# Designing a minibinder against a protein-L-isoaspartate carboxylmethyltransferase

A tyrosine sits in a loop of the Microbacterium protein-L-isoaspartate carboxylmethyltransferase, offering a flat ring for packing and a hydroxyl for hydrogen bonding. This enzyme is our target, and the binder is a miniprotein of 72 residues.

Target sequence: MPVRKLLDRQTLAQWLDEFLARGYLTGSEIRVLDQEDDQDPDTGLIVVDLSRANTISYLQPITGGEGTWKVTMEPREAVIELGAADLVNLGHEVTVLGSLLCFLESKSRILLAQAR

Starting binder: SKYVRVEVTLDGEVFIREVSVEDLKKMKKDGVDVELFLHSLAMMIEMNYMMEHKKADTDIEHELKIEEVDEQ

Predicted structure:
């Protein structure tokens, strides 16, 4: 049973609230997208605006990945140029994404186990 | 001297990183978001702990404390 079929928007919002309740500063806005059932199964469920990189990114479960998630970073319209400090600040935002993916994977594996 | 202490407790084990206030001021002057930097250190400690112990995020009890400390 794929994670996307078991996971509704309300549950995902509760997961995100749980992650954010740890009190970490994230550096970017993280939002759950509103998805209808039977929509394109290859769409993002969470959007993160990496404004320092002028890059829209979104997160979704990997089809057939047994609870793993991926981040998709959309193509930019223009080249970005970052100095050292800006690059460090972006690095923190990417670290938050990595932590969020680890968290989502863990929650997804519990969800899958419960469905069995 | 004054430091900022990042203390992460994972399954009861305490991990500490300290960064001098002077270094943070230099970073801030250069445009680094130092509050985000300090939280990033904590997240990296957690992710490293998960990889080393082969534990899922939800298998770990997390606690974070960030505070300024004085060496007097």
């Amino acid at each position: 049973m794929p994670v996307r079929k078991l996971l509704d928007r309300q549950t995902l919002a509760q997961w995100l609230d749980e992650f954010l309740a740890r009190g970490y500063l994230t550096g970017s806005e993280i939002r759950v997208l509103d998805q209808e059932d039977d929509q394109d199964p290859d769409t993002g469920l969470i959007v993160v605006d990496l404004s320092r990189a002028n890059t829209i990114s979104y997160l979704q479960p990997i089809t057939g990945g047994e609870g793993t998630w991926k981040v998709t970073m959309e193509p930019r319209e223009a080249v970005i140029e970052l100095g050292a400090a800006d690059l460090v600040n972006l690095g923190h935002e990417v670290t938050v994404l990595g932590s969020l993916l680890c968290f989502l994977e863990s929650k997804s594996r519990i969800l899958l186990a419960q469905a069995r | 001297s004054k430091y900022v202490r990042v203390e992460v407790t994972l399954d009861g084990e305490v991990f500490i990183r300290e960064v001098s206030v002077e270094d943070l001021k230099k970073m801030k002057k250069d445009g680094v978001d130092v509050e985000l930097f300090l939280h990033s250190l904590a997240m990296m400690i957690e992710m490293n702990y998960m990889m080393e112990h082969k534990k899922a995020d939800t298998d770990i009890e997390h606690e974070l404390k960030i505070e300024e400390v004085d060496e007097q």

Every structure and outcome here comes from computer prediction, with no experiment behind it. Each mutant carries one or more swaps in the binder and is compared with the parent, the best design so far.

## 1. E46L

Binder Glu46 lies in helix 2. Its partners are unknown, because the starting design cannot be placed reliably on the target. E46L yields a binder predicted to be equivalent to the parent. Trading charge for a hydrophobic side chain leaves the placement unresolved, and the swap is dropped.

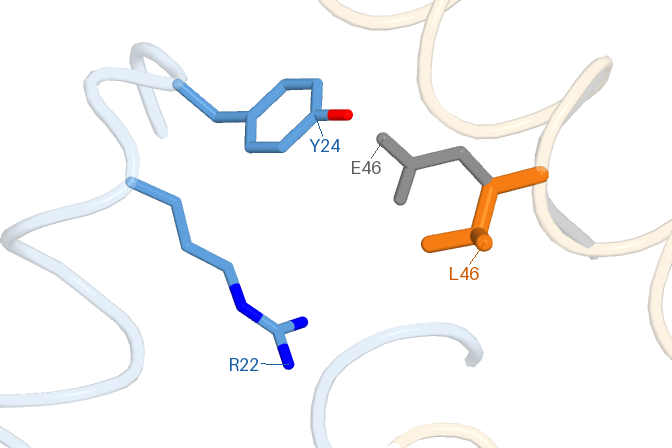
E46L near target Arg22 and Tyr24, with the old side chain gray, the new one orange and target residues blue. These views use one predicted model apiece and draw its polar contacts as dashes; the discussion ignores those that don't recur across predictions.

## 2. H39I

Next is the binder carrying H39I, which replaces a polar ring in helix 2 with a branched hydrocarbon. It roughly matches the parent in predicted binding. There is still no trustworthy interface to interpret, and His39 stays.

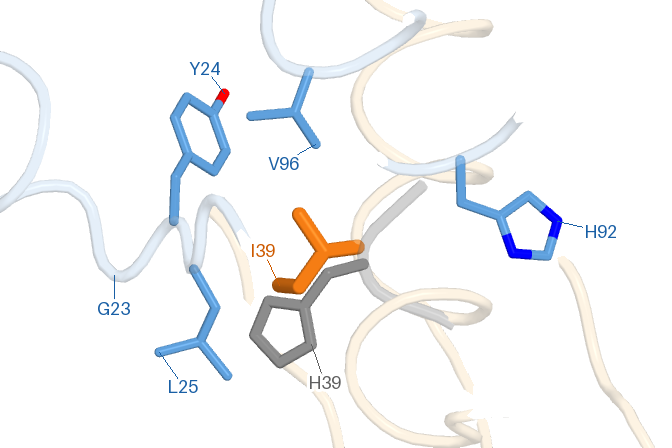
H39I with target Tyr24, Leu25, His92 and Val96.

## 3. D30V, E46I and M50F

This mutant makes acidic positions in helices 1 and 2 hydrophobic and puts an aromatic ring at position 50, also in helix 2. Predicted engagement of the target wanes. Without a settled binding mode, contacts cannot explain why, and all three swaps are discarded.

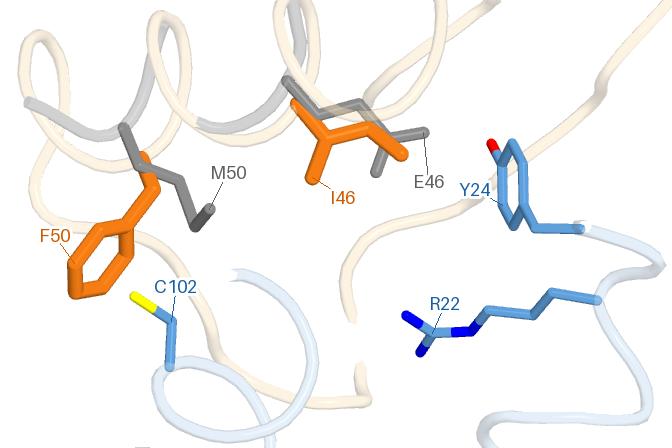
E46I and M50F with target Arg22, Tyr24 and Cys102.

## 4. A56S

A56S adds a hydroxyl to a binder loop. Computationally, this mutant binds comparably to the parent. Its position on the target remains uncertain, and alanine stays.

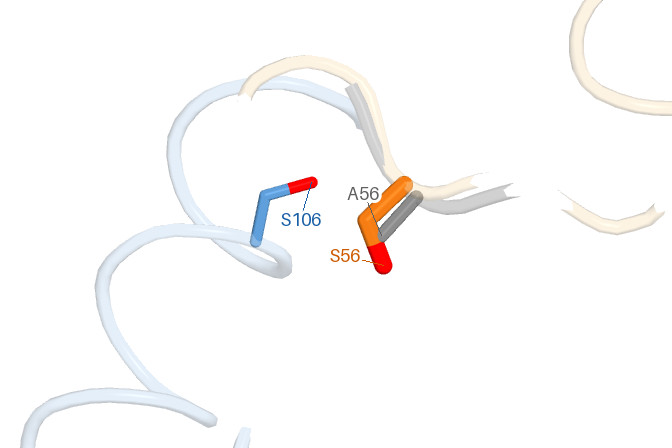
A56S with target Ser106.

## 5. A56P

Proline at the same position restricts the loop's backbone. A56P yields a binder expected to be about as good as the parent. Neither swap here establishes an interface, so the starting design remains the parent.

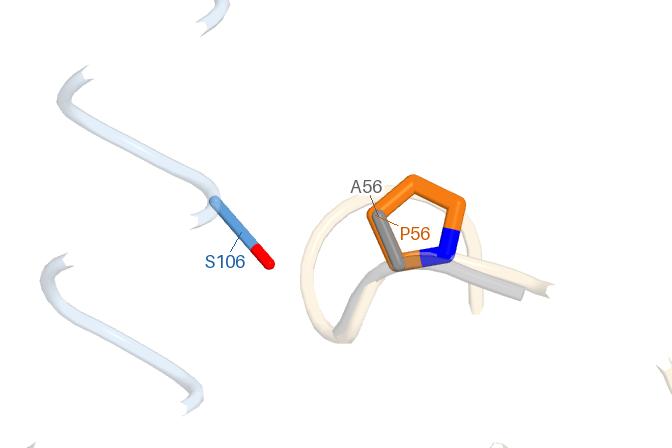
A56P with target Ser106.

## 6. L36Y, E46D and I60P

Here helix 2 receives a tyrosine and a shorter acid, and a loop receives a proline. This mutant far outperforms the parent in predicted binding, and all three swaps are carried forward.

A definite interface now appears. Binder Tyr36 rests against target Leu25, Gly27 and His92, with a backbone hydrogen bond to that histidine. Binder Asp46 forms a salt bridge with target Arg22, and both touches and hydrogen-bonds to target Tyr24. Binder Pro60 has no consistent partner. Helix 2 plausibly gains two anchors, though this mutant cannot apportion the credit.

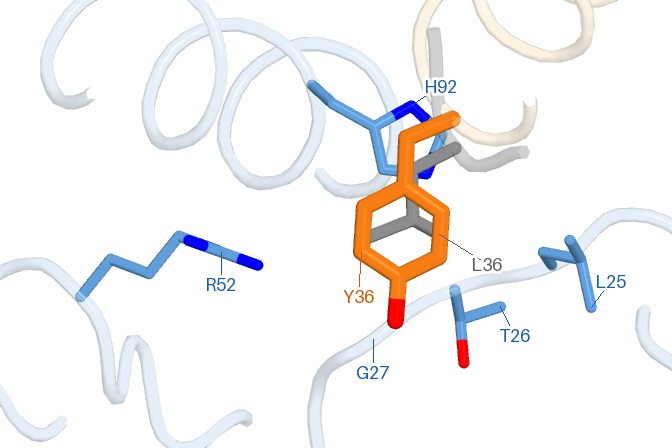
L36Y with target Leu25, Gly27 and His92.

## 7. D33M, A42I and M43S

Binder Asp33, in a loop, makes a backbone hydrogen bond to target Asn89. In helix 2, Ala42 touches target Tyr24, while Met43 spans target Tyr24, Thr95, Val96 and Ser99. With D33M, A42I and M43S, modelled engagement falls sharply, and the parent stands.

Met33 and Ile42 keep their partners, but Ser43 reaches only target Thr95 and Val96. The binder also loses the Asp46 salt bridge and the Tyr36 backbone hydrogen bond. Shortening residue 43 may leave a gap, although the other swaps could contribute.

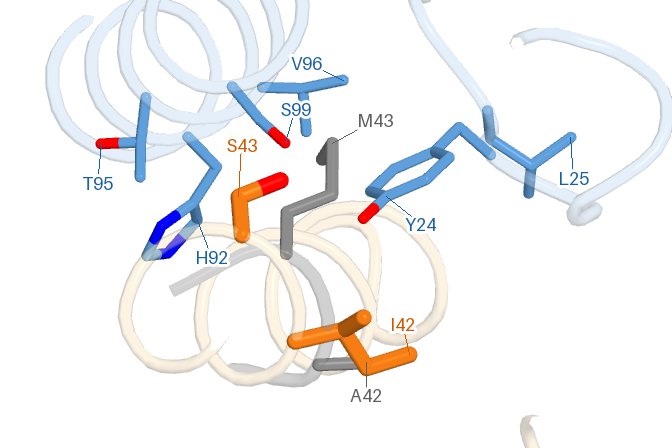
M43S and A42I with target Tyr24, Thr95, Val96 and Ser99.

## 8. L64Y

Binder Leu64, on strand 3, leans on target Tyr24. Computationally, the L64Y mutant binds much less favorably than the parent and is dropped.

The new ring keeps that contact and hydrogen-bonds to the backbone of target Gly23. Elsewhere, binder Met43 loses target Thr95, and binder Asp59 stops packing against target Lys107. The extra bulk may shift the binder, costing more than a hydrogen bond repays.

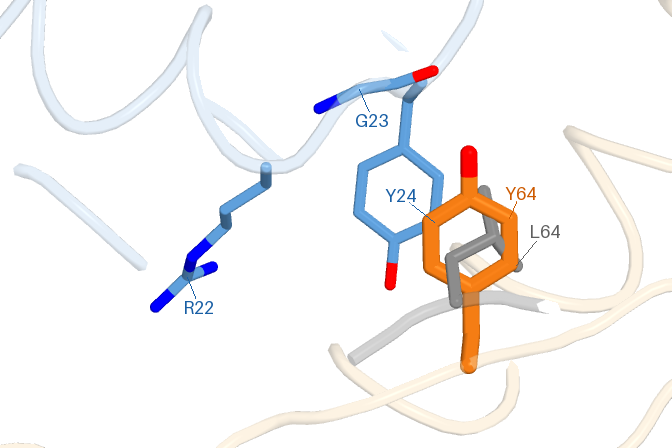
L64Y with target Arg22, Gly23 and Tyr24.

## 9. D30V, Y36S and H62Y

Binder Asp30 in helix 1 grazes target Ala85, and binder Tyr36 lies against target Leu25, Gly27 and His92. His62, on binder strand 3, contacts target Arg22 and Tyr24. Together, D30V, Y36S and H62Y yield a far looser predicted binder, so none is kept.

Val30 and Tyr62 preserve their contacts, whereas Ser36 loses target Leu25 and Gly27, and binder Ala42 leaves target Tyr24. The missing ring at 36 is the likeliest cause, though it is not tested alone here.

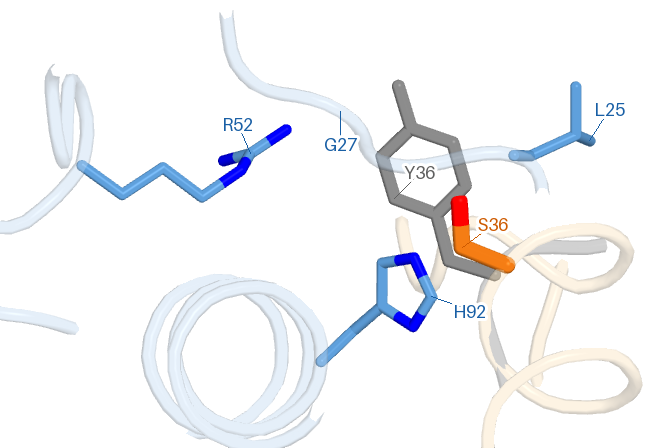
Y36S with target Leu25, Gly27 and His92.

## 10. H62L

Besides touching target Arg22 and Tyr24, binder His62 hydrogen-bonds to the tyrosine. The binder carrying H62L outperforms the parent in predicted binding and takes its place.

Leucine gives up the hydrogen bond but packs against both residues. Binder Met51 gains target Cys102, while binder Asp59 loses its packing against target Lys107. A nonpolar side chain probably suits the tyrosine ring and the arginine's hydrocarbon stem, and costs less to remove from water.

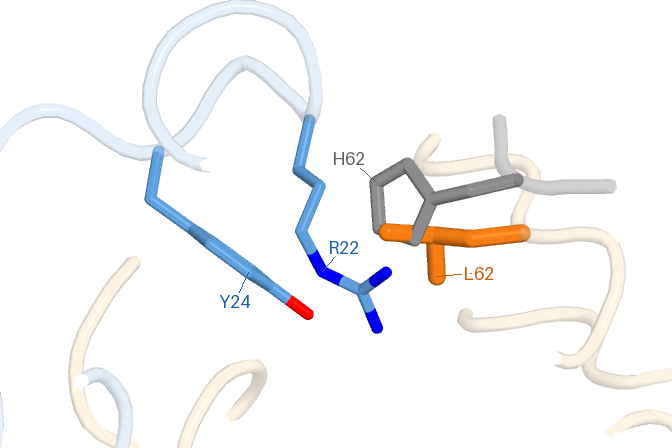
H62L with target Arg22 and Tyr24.

## 11. Y36L

Y36L restores the original leucine where binder Tyr36 bridges target Leu25, Gly27 and His92. Predicted engagement drops steeply, so tyrosine stays.

Leucine retains the same partners and the backbone hydrogen bond, so the contacts alone do not explain the loss. This single swap does show that Tyr36 matters to the prediction, perhaps because its broad ring fits the surface more closely.

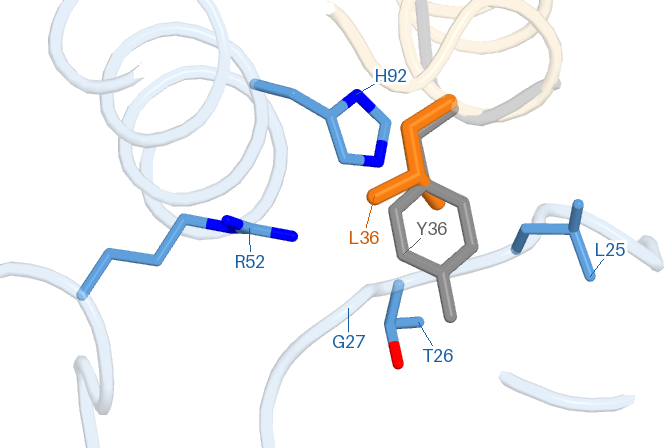
Y36L with target Leu25, Gly27 and His92.

## 12. D59M

Binder Asp59, in a loop, forms a salt bridge with target Lys107 but also lies near the like-charged target Glu18. Computationally, the D59M mutant binds more favorably than the parent, and it becomes the new parent.

Methionine settles against target Phe103, Ser106 and Lys107, and binder Pro60 gains a backbone hydrogen bond to target Arg22. Relieved repulsion and added nonpolar packing apparently outweigh the lost salt bridge.

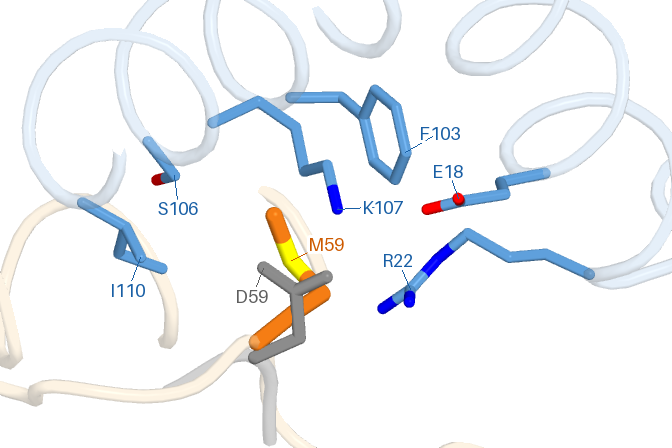
D59M with target Glu18, Phe103, Ser106 and Lys107.

## 13. S40N, M43L and D46Q

All three swaps fall in helix 2. Binder Ser40 hydrogen-bonds to target His92 and touches target Thr95, Met43 lies between the target's loop and helix, and Asp46 holds target Arg22 and Tyr24. The combination yields a much looser predicted binder and is discarded.

The mutant can no longer be placed with confidence. Disturbing three central contacts at once probably undoes the interface, but no single swap can be blamed.

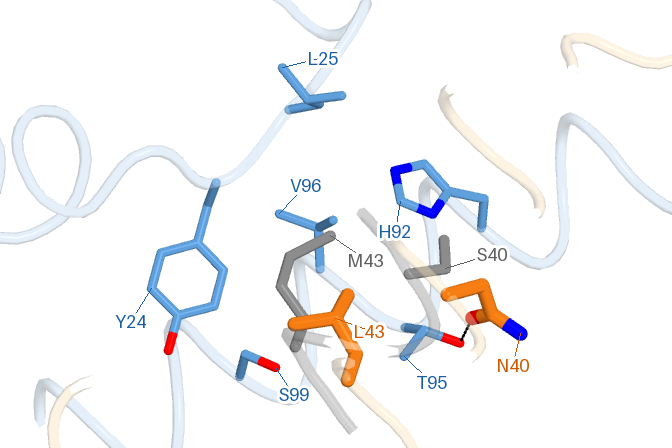
M43L and S40N with target Tyr24, His92, Thr95 and Val96.

## 14. M43Q

Now the binder carries M43Q alone, changing the residue that touches target Tyr24, Thr95, Val96 and Ser99. It falls far short of the parent in predicted binding, and methionine stays.

Glutamine keeps these partners except Thr95, which binder Ser40 also loses, and the backbone hydrogen bond of binder Tyr36 disappears. Since glutamine is about as long as methionine, the likely problem is burying a polar amide against largely nonpolar surface.

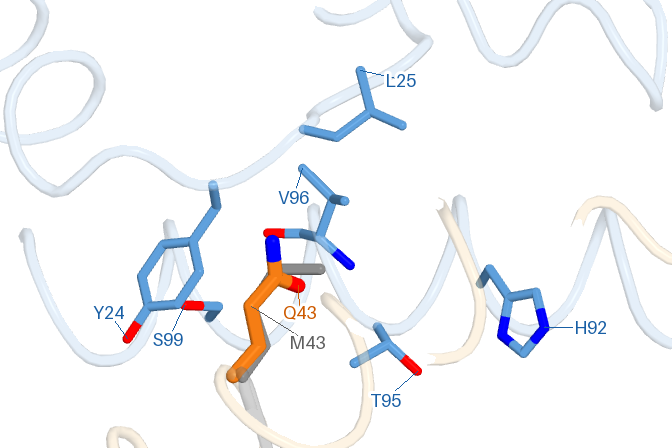
M43Q with target Tyr24, Thr95, Val96 and Ser99.

## 15. Y36F, K54L and L62Q

Binder Tyr36 contacts target Leu25, Gly27 and His92, binder loop residue Lys54 meets target Arg109, and binder Leu62 covers target Arg22 and Tyr24. Computationally, the mutant with Y36F, K54L and L62Q binds less favorably, and the parent is retained.

Phe36 spreads onto target Thr26, Glu93 and Val96 but loses its backbone hydrogen bond. Leu54 only brushes target Arg109. Gln62 hydrogen-bonds to target Tyr24 and the Arg22 backbone, while binder Pro60 loses its bond to that arginine. The missing hydroxyl or renewed polarity at 62 could be responsible, but the swaps cannot be separated.

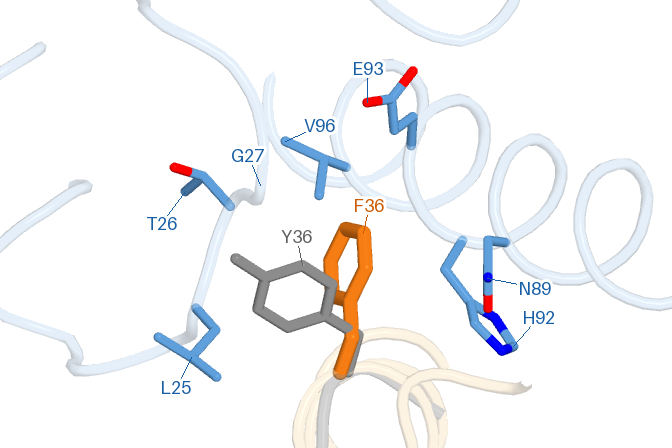
Y36F with target Leu25, Gly27, His92, Glu93 and Val96.

## 16. K54I

K54I removes the positive charge from the binder residue lying against target Arg109. Predicted engagement persists essentially unchanged. Isoleucine makes the same contact, suggesting that charge matters little here, and Lys54 stays.

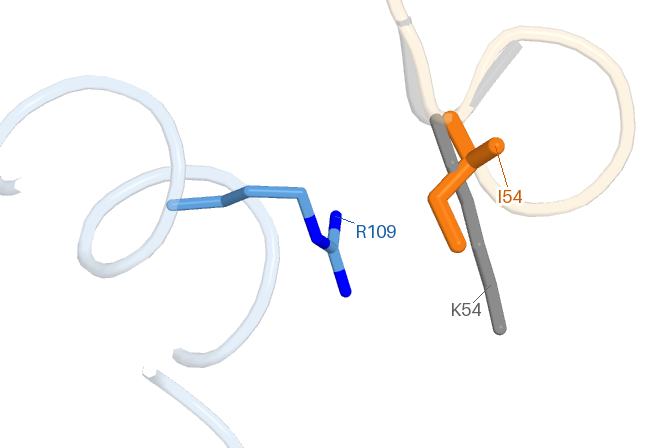
K54I with target Arg109.

## What the target wants

The best design is mutant 12, which carries L36Y, E46D, D59M, I60P and H62L and is predicted to bind far better than the start.

Final binder: SKYVRVEVTLDGEVFIREVSVEDLKKMKKDGVDVEYFLHSLAMMIDMNYMMEHKKADTMPELELKIEEVDEQ

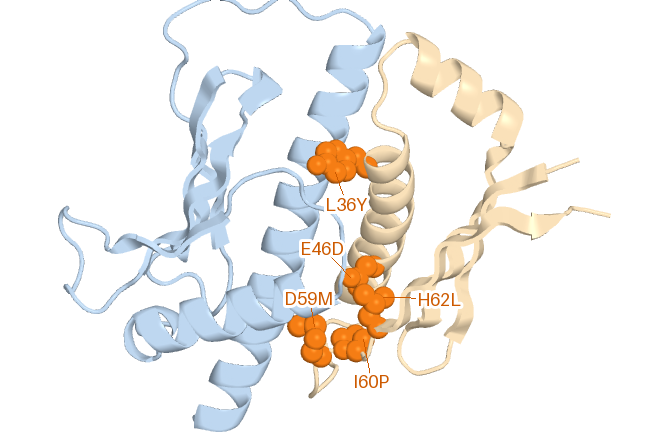
The final complex, with the target pale blue, the binder pale orange and side chains that differ from the start as orange spheres.

The predictions favor a binder helix laid between the target's Tyr24 loop and its His92 helix. On that binder helix, they favor tyrosine at 36 and a long, nonpolar methionine at 43. Binder Asp46 pairs with target Arg22 and Tyr24, and binder Ser40 with target His92, although neither contribution is isolated.

Around this core, the predictions prefer leucines at binder positions 62 and 64 against target Tyr24, and methionine at 59 against target Phe103. They disfavor a smaller, nonaromatic residue at 36, polarity at 43, a bulky tyrosine at 64 and an acid at 59 near target Glu18. At these flanking positions, 59, 62 and 64, well-fitted nonpolar packing is predicted to be worth more than an extra hydrogen bond or salt bridge.